# Shaping a minibinder against a ThiamineS protein

Our target is a ThiamineS protein from Streptosporangiales, or possibly one domain of it: MTLCVHLLGYPEAVLATDTITLDAPPDATADYVVRQVATLAPGLDEALLHEDGSPRQTTKVMVHGVPVAHRTPIGREPTVTVLASLPCDG

We start from this 91-residue minibinder: RSLLGFLERLENIESDEEFVRIFLELRRNYLPEVEALPEAVAGDKRRSEMAMQVYAMFNDQEESKASDYDPEEVRTLRNIVRMGKSLVEAQ

In silico complex, binder last:
Amino acid sequence: MTLCVHLLGYPEAVLATDTITLDAPPDATADYVVRQVATLAPGLDEALLHEDGSPRQTTKVMVHGVPVAHRTPIGREPTVTVLASLPCDG
Amino acid sequence: RSLLGFLERLENIESDEEFVRIFLELRRNYLPEVEALPEAVAGDKRRSEMAMQVYAMFNDQEESKASDYDPEEVRTLRNIVRMGKSLVEAQ
């Protein structure tokens, strides 16, 4: 399943784009999407994830404009947003 | 009670654990005002992105505890509070 991922904040800045596409299984959860985005550039894994691979409390996935819990299934949604803020000056 | 008053209260909490606990306990009381921020700044792309970051943290559906936040995450949340205050004061 092809998923359109909008990027906002740190991942948008690092990847220099506000939109990517991912291939996701139908049982994918929001945390799966975060982990896939984290692989796309050096340093994104540290910015989006804890050392154990779970999303940071400050990394959000939004569906239909609403942030969802990281374990929420999103495998049938055509579009999601991955948002992360930086702890430093913006 | 107002969103601005809440954000100012949060800024004055020195303890990181208390800051996160108070934020997590009370944030949803202010959702109507927070949900209005992206619309209020819709003509400014940078402020719209800030407002969305504030909104996403205030409407977060995770069942988190203060102990789940590491020091870097607390620092990020303090910056988000600062963003929110800047947005509200500009209105």

The binder meets the target with its third and fourth helices and the loop between them. Helix 3 lies against the target's Leu8, Lys60, Met62 and Leu83. The loop runs past the target's Pro67 to His70 and its Gln57, while helix 4 faces Arg56, Thr58, Ser85 and Pro87. All structures here are predictions, and every binding outcome is computed from them rather than measured.

## Helices 3 and 4 and their connecting loop

We begin with M57N, and predicted affinity decreases sharply. The binder's Met57, in helix 3, rests against the target's Thr58 and Lys60. With asparagine there, no reliable bound arrangement emerges. A short, polar amide probably cannot replace methionine's flexible, nonpolar reach. The starting sequence remains the working design.

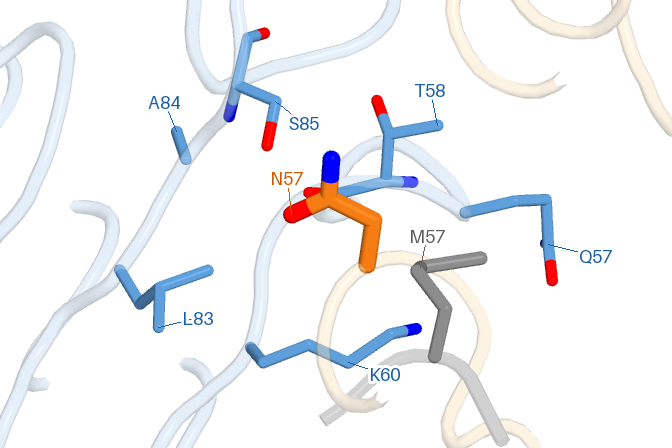
M57N laid onto the earlier design's pose near the target's Thr58 and Lys60, with the old side chain gray, the new one orange and target residues blue. Each close-up shows one of several predicted models, with close polar atoms joined by dashes; the text follows the consensus of the predictions, so the two can differ.

With T76A, in helix 4, computed binding is essentially unchanged. Threonine touches the target's Thr58 and Ser85, whereas alanine reaches only Thr58. That suggests the threonine hydroxyl contributes little here. The substitution is not carried forward.

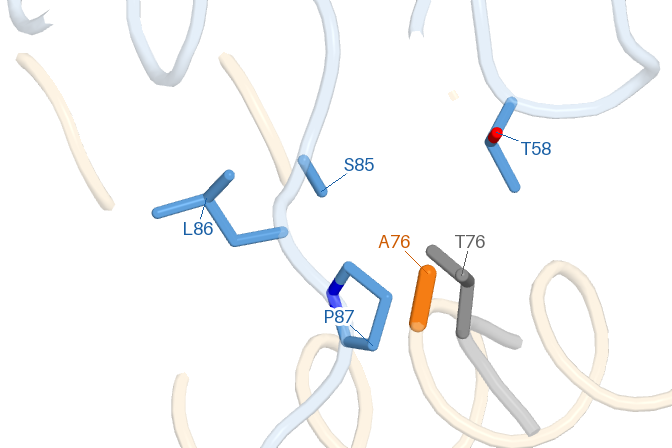
T76A beside the target's Thr58, Ser85 and Pro87.

The next candidate combines Y69L, D70E and I80E, and the modelled interaction gets weaker. In the loop, Leu69 still touches the target's Gln57, and Glu70 keeps the salt bridge to Arg56 while adding a hydrogen bond to His50. In helix 4, Glu80 gains a hydrogen bond to the target's Ser85. However, the binder's Met57 loses its contacts with Thr58 and Lys60. The new polar bonds may not repay that loss, though we cannot single out a substitution. We keep none of them.

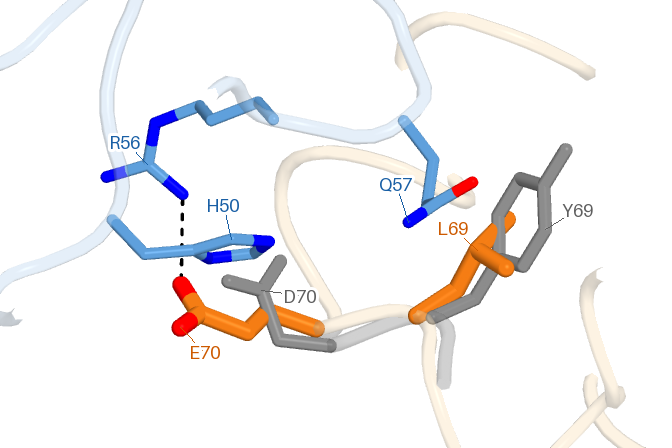
D70E and Y69L with the target's His50, Arg56 and Gln57.

Together, M52Q, Y55L and E72D come out behind in the prediction. In helix 3, Gln52 retains methionine's contact with the target's Leu8 but not with Met62. Leu55 gives up both tyrosine's hydrogen bond to the Gly65 backbone and its contact with Pro67. In helix 4, the shorter Asp72 only grazes the target's Arg56, where glutamate made a salt bridge. Any of these losses could matter, and the working design stands.

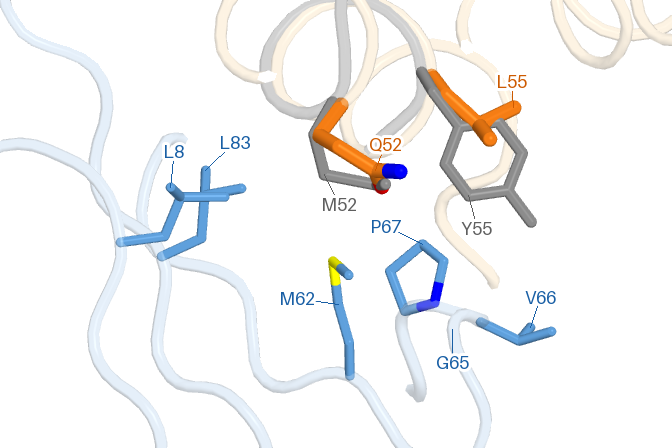
M52Q and Y55L near the target's Leu8, Met62, Gly65 and Pro67.

Y69T is predicted to diminish binding. The binder's Tyr69 lies against the target's Gln57. Threonine forms a hydrogen bond to it instead, and the neighboring Asp68 loses touch with that same glutamine. A larger side chain covering Gln57 seems more useful than a small polar partner, so tyrosine stays.

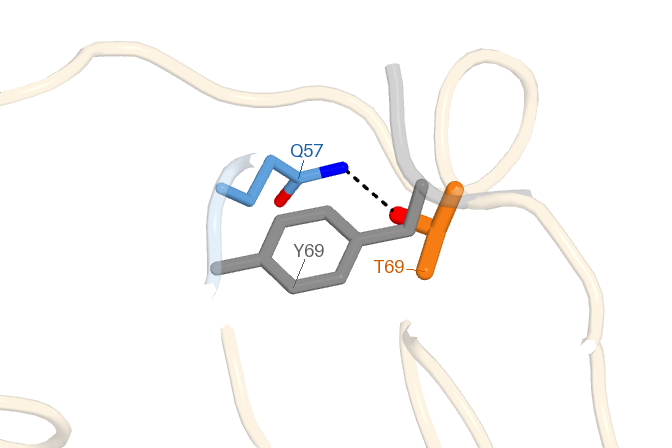
Y69T next to the target's Gln57.

## Around the target's Arg56 and Gln57

With E73D, computed binding goes up. The binder's Glu73, in helix 4, hydrogen-bonds to the target's His50 and the Gln57 backbone, and lies along Arg56, Gln57 and Thr58. Aspartate touches fewer residues, but it keeps the His50 bond and forms a salt bridge with Arg56. Being one carbon shorter apparently places the negative charge better against the arginine. This candidate becomes the working design.

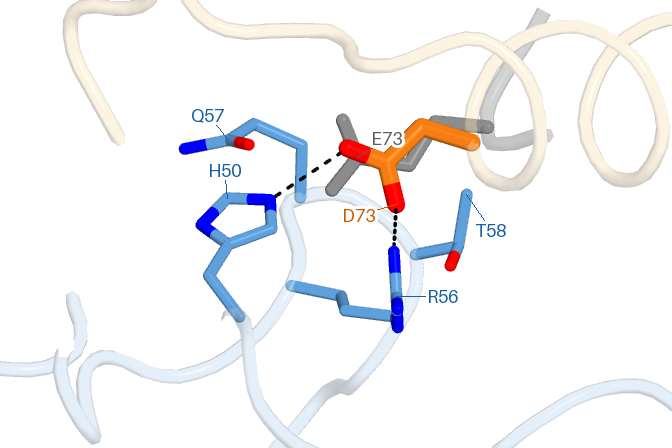
E73D among the target's His50, Arg56, Gln57 and Thr58.

R28K leaves predicted affinity about where it was. This position is in helix 2, and neither arginine nor lysine makes a lasting contact with the target. The positive charge is conserved too, so little changes. We retain arginine.

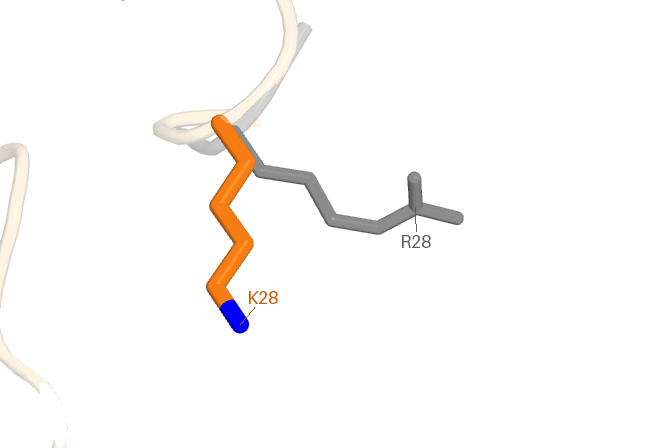
R28K, with no target residue close enough to be drawn.

For S64N, the modelled interaction again holds steady. Serine in the binder's loop only brushes the target's Gln57, and asparagine settles against it more fully. Elsewhere, the binder's Gln61 gains a backbone hydrogen bond with Pro67, while its Gln53 loses some contact with Ser85. These shifts may cancel, and we keep serine.

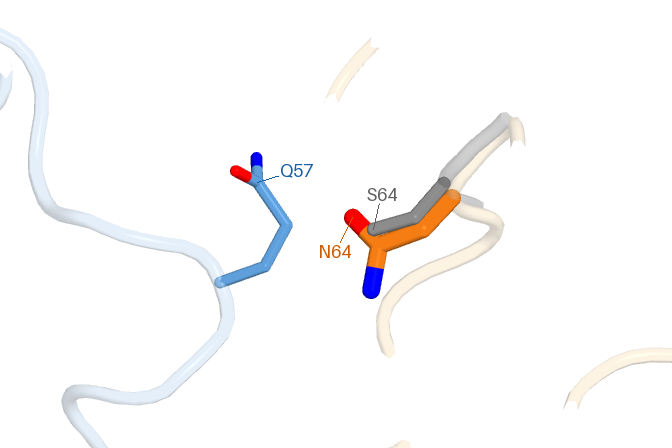
S64N beside the target's Gln57.

Now we combine A56E, E72D and D73S, and computed binding goes down steeply. No dependable complex is predicted, so we can reason only from the old contacts. The binder's Ala56 sits against the target's Lys60, where glutamate may be too bulky despite its complementary charge. The binder's Glu72 and Asp73 both form salt bridges with Arg56, and this candidate shortens one and neutralizes the other. Either problem could contribute. All three substitutions are dropped.

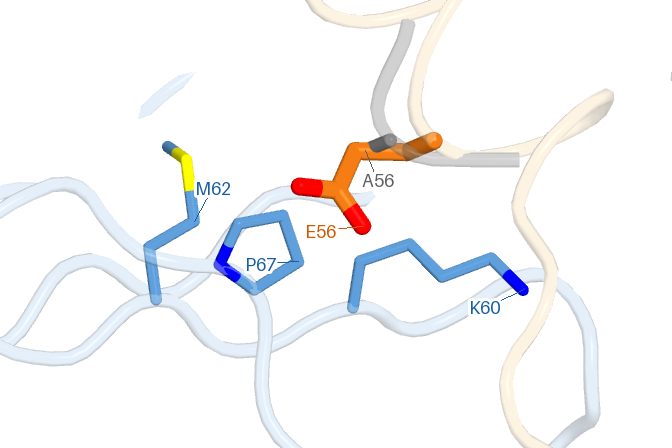
A56E near the target's Lys60, Met62 and Pro67.

E72Y is predicted to boost binding. It gives up glutamate's salt bridge to the target's Arg56, but the tyrosine lies against Ala47, Arg56 and Pro87. The binder's Arg75 and Asn79 also come into contact with Pro87. Aromatic rings pair well with arginine and proline, and with the binder's Asp70 and Asp73 already placed to balance Arg56, a broad ring plausibly offers more than another acid. Tyr72 joins the working design.

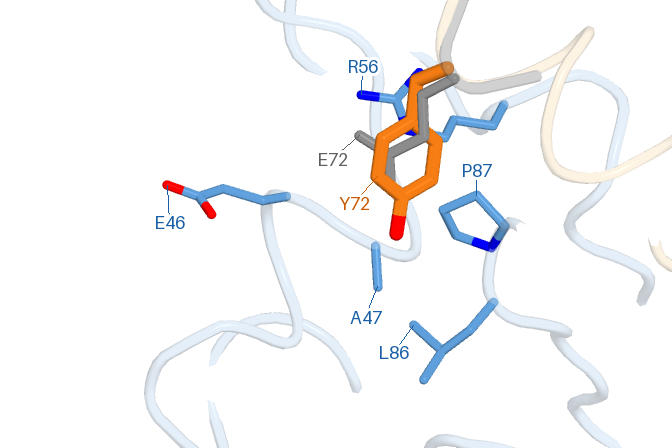
E72Y with the target's Ala47, Arg56 and Pro87.

Y69L, this time alone, comes out level in the prediction. Leucine leans on the target's Gln57 just as tyrosine does, while nearby contacts reshuffle. Set beside the threonine result, this suggests that the position needs nonpolar bulk, though not necessarily a ring. The working design keeps tyrosine.

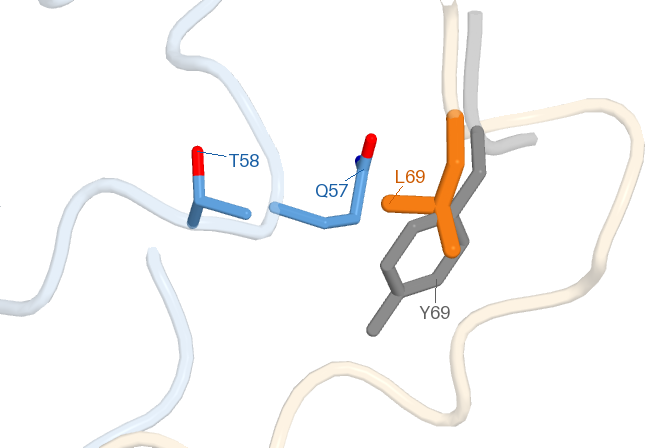
Y69L near the target's Gln57 and Thr58.

Predicted affinity hardly moves with D70L. The binder's loop loses a salt bridge to the target's Arg56, and leucine rests against His50 instead. The new contact may compensate, or the bridge may be dispensable while the binder's Asp73 is present. We stay with Asp70.

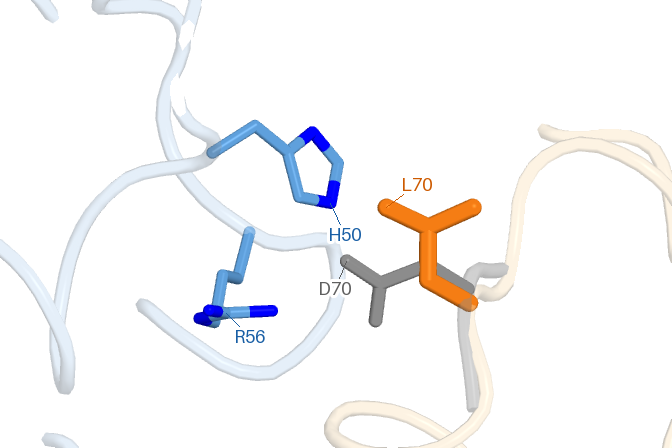
D70L beside the target's His50 and Arg56.

When N59S, S64L and D73E arrive together, the modelled interaction gets weaker. Ser59 makes only a glancing contact with the target's Pro67, which asparagine covered. Leu64 cannot make serine's hydrogen bond to Gln57. Glu73 recovers its earlier contacts but loses the salt bridge to Arg56. This agrees with the earlier preference for aspartate, although the loop substitutions may share the cost. None is adopted.

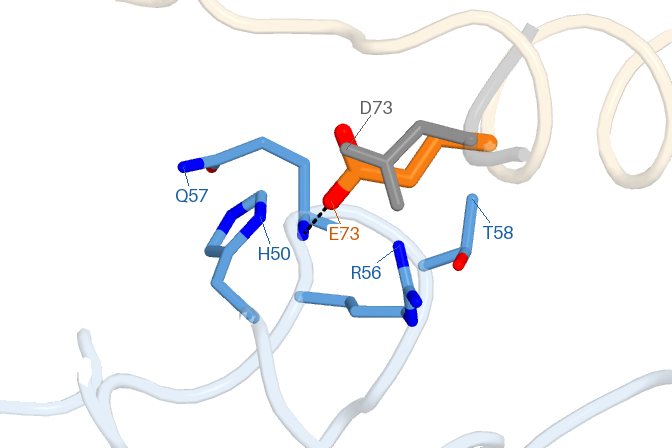
D73E among the target's His50, Arg56, Gln57 and Thr58.

D68S makes no appreciable difference to computed binding. Both side chains touch the target's Gln57, so this loop contact does not appear to need a negative charge. Aspartate remains in the working design.

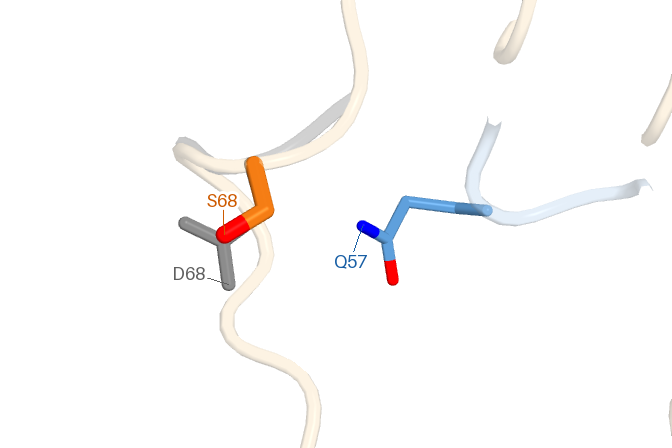
D68S next to the target's Gln57.

## Toward the target's Leu8 and Pro87

The next candidate carries V34A, E49S and T76V, and predicted affinity increases. Position 34, in helix 2, has no stable target contact before or after. In helix 3, Ser49 gives up most of glutamate's contact with the target's Leu8, but removes a negative charge close to the target's Glu12. In helix 4, Val76 replaces threonine's hydroxyl with a methyl group, keeping the target's Thr58 and Ser85 and trading Leu86 for Pro87. The binder's Asp73 also shifts its hydrogen bond from His50 to Thr58. Less repulsion and a better nonpolar fit are both plausible, but we cannot separate them. All three substitutions enter the working design.

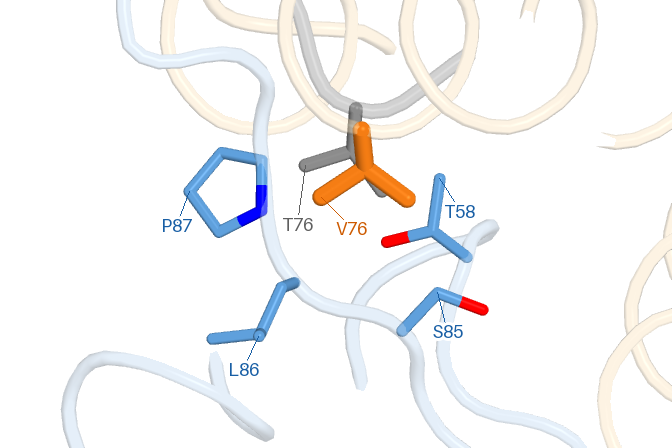
T76V with the target's Thr58, Ser85, Leu86 and Pro87.

With S49Q, the modelled interaction is about as strong as before. Serine skims the target's Leu8 and Gly9, and glutamine skims Leu8 and Glu12. Both are neutral and only lightly engaged, which may explain why either serves. We keep serine.

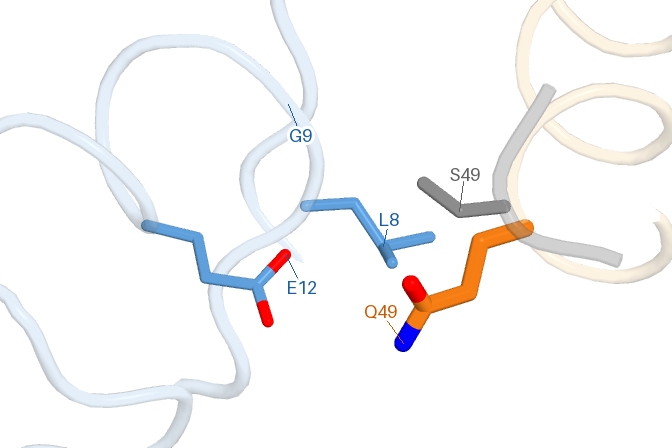
S49Q near the target's Leu8, Gly9 and Glu12.

## The interface as a whole

The best design carries V34A, E49S, E72Y, E73D and T76V. It comes out far ahead of the start in the prediction, with a confidently modelled interface.

Here is its sequence: RSLLGFLERLENIESDEEFVRIFLELRRNYLPEAEALPEAVAGDKRRSSMAMQVYAMFNDQEESKASDYDPYDVRVLRNIVRMGKSLVEAQ

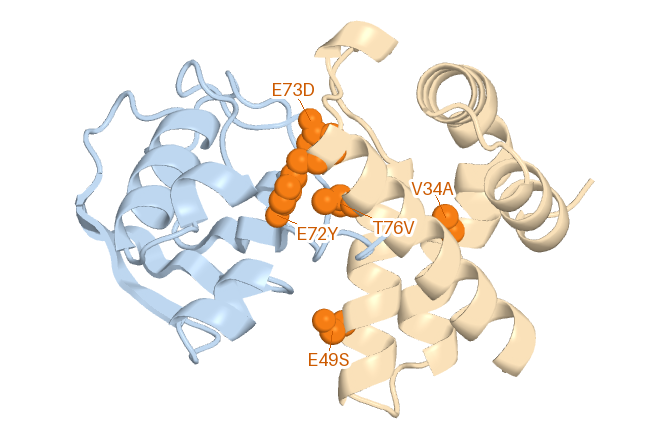
The whole final complex, with the target pale blue, the binder pale orange and the side chains that differ from the start as orange spheres.

So what does this target want? On helix 3, the predictions favor a long, nonpolar side chain at binder position 57, against the target's Thr58 and Lys60. They also support keeping the binder's Met52, Tyr55 and small Ala56, although those were changed only in combinations. The binder's Gln53, Asp60 and Glu62 supply polar contacts to Ser85, Lys60 and His70, but their importance is untested.

On helix 4, the predictions favor a short acid at position 73 to pair with the target's Arg56, and an aromatic ring at 72 spanning Ala47, Arg56 and Pro87. Valine at 76 and a neutral residue back at 49 belong to the favored combination, without individual proof. In the loop, position 69 does best with tyrosine or leucine against the target's Gln57, while 64, 68 and 70 each tolerate the single substitution tried.

The predictions argue against small polar replacements at binder positions 57 and 69, and against combining a bulky residue at 56 with weakened pairing to the target's Arg56. Across these candidates, an added hydrogen bond does not reliably raise computed binding, especially when it comes at the expense of close side-chain packing.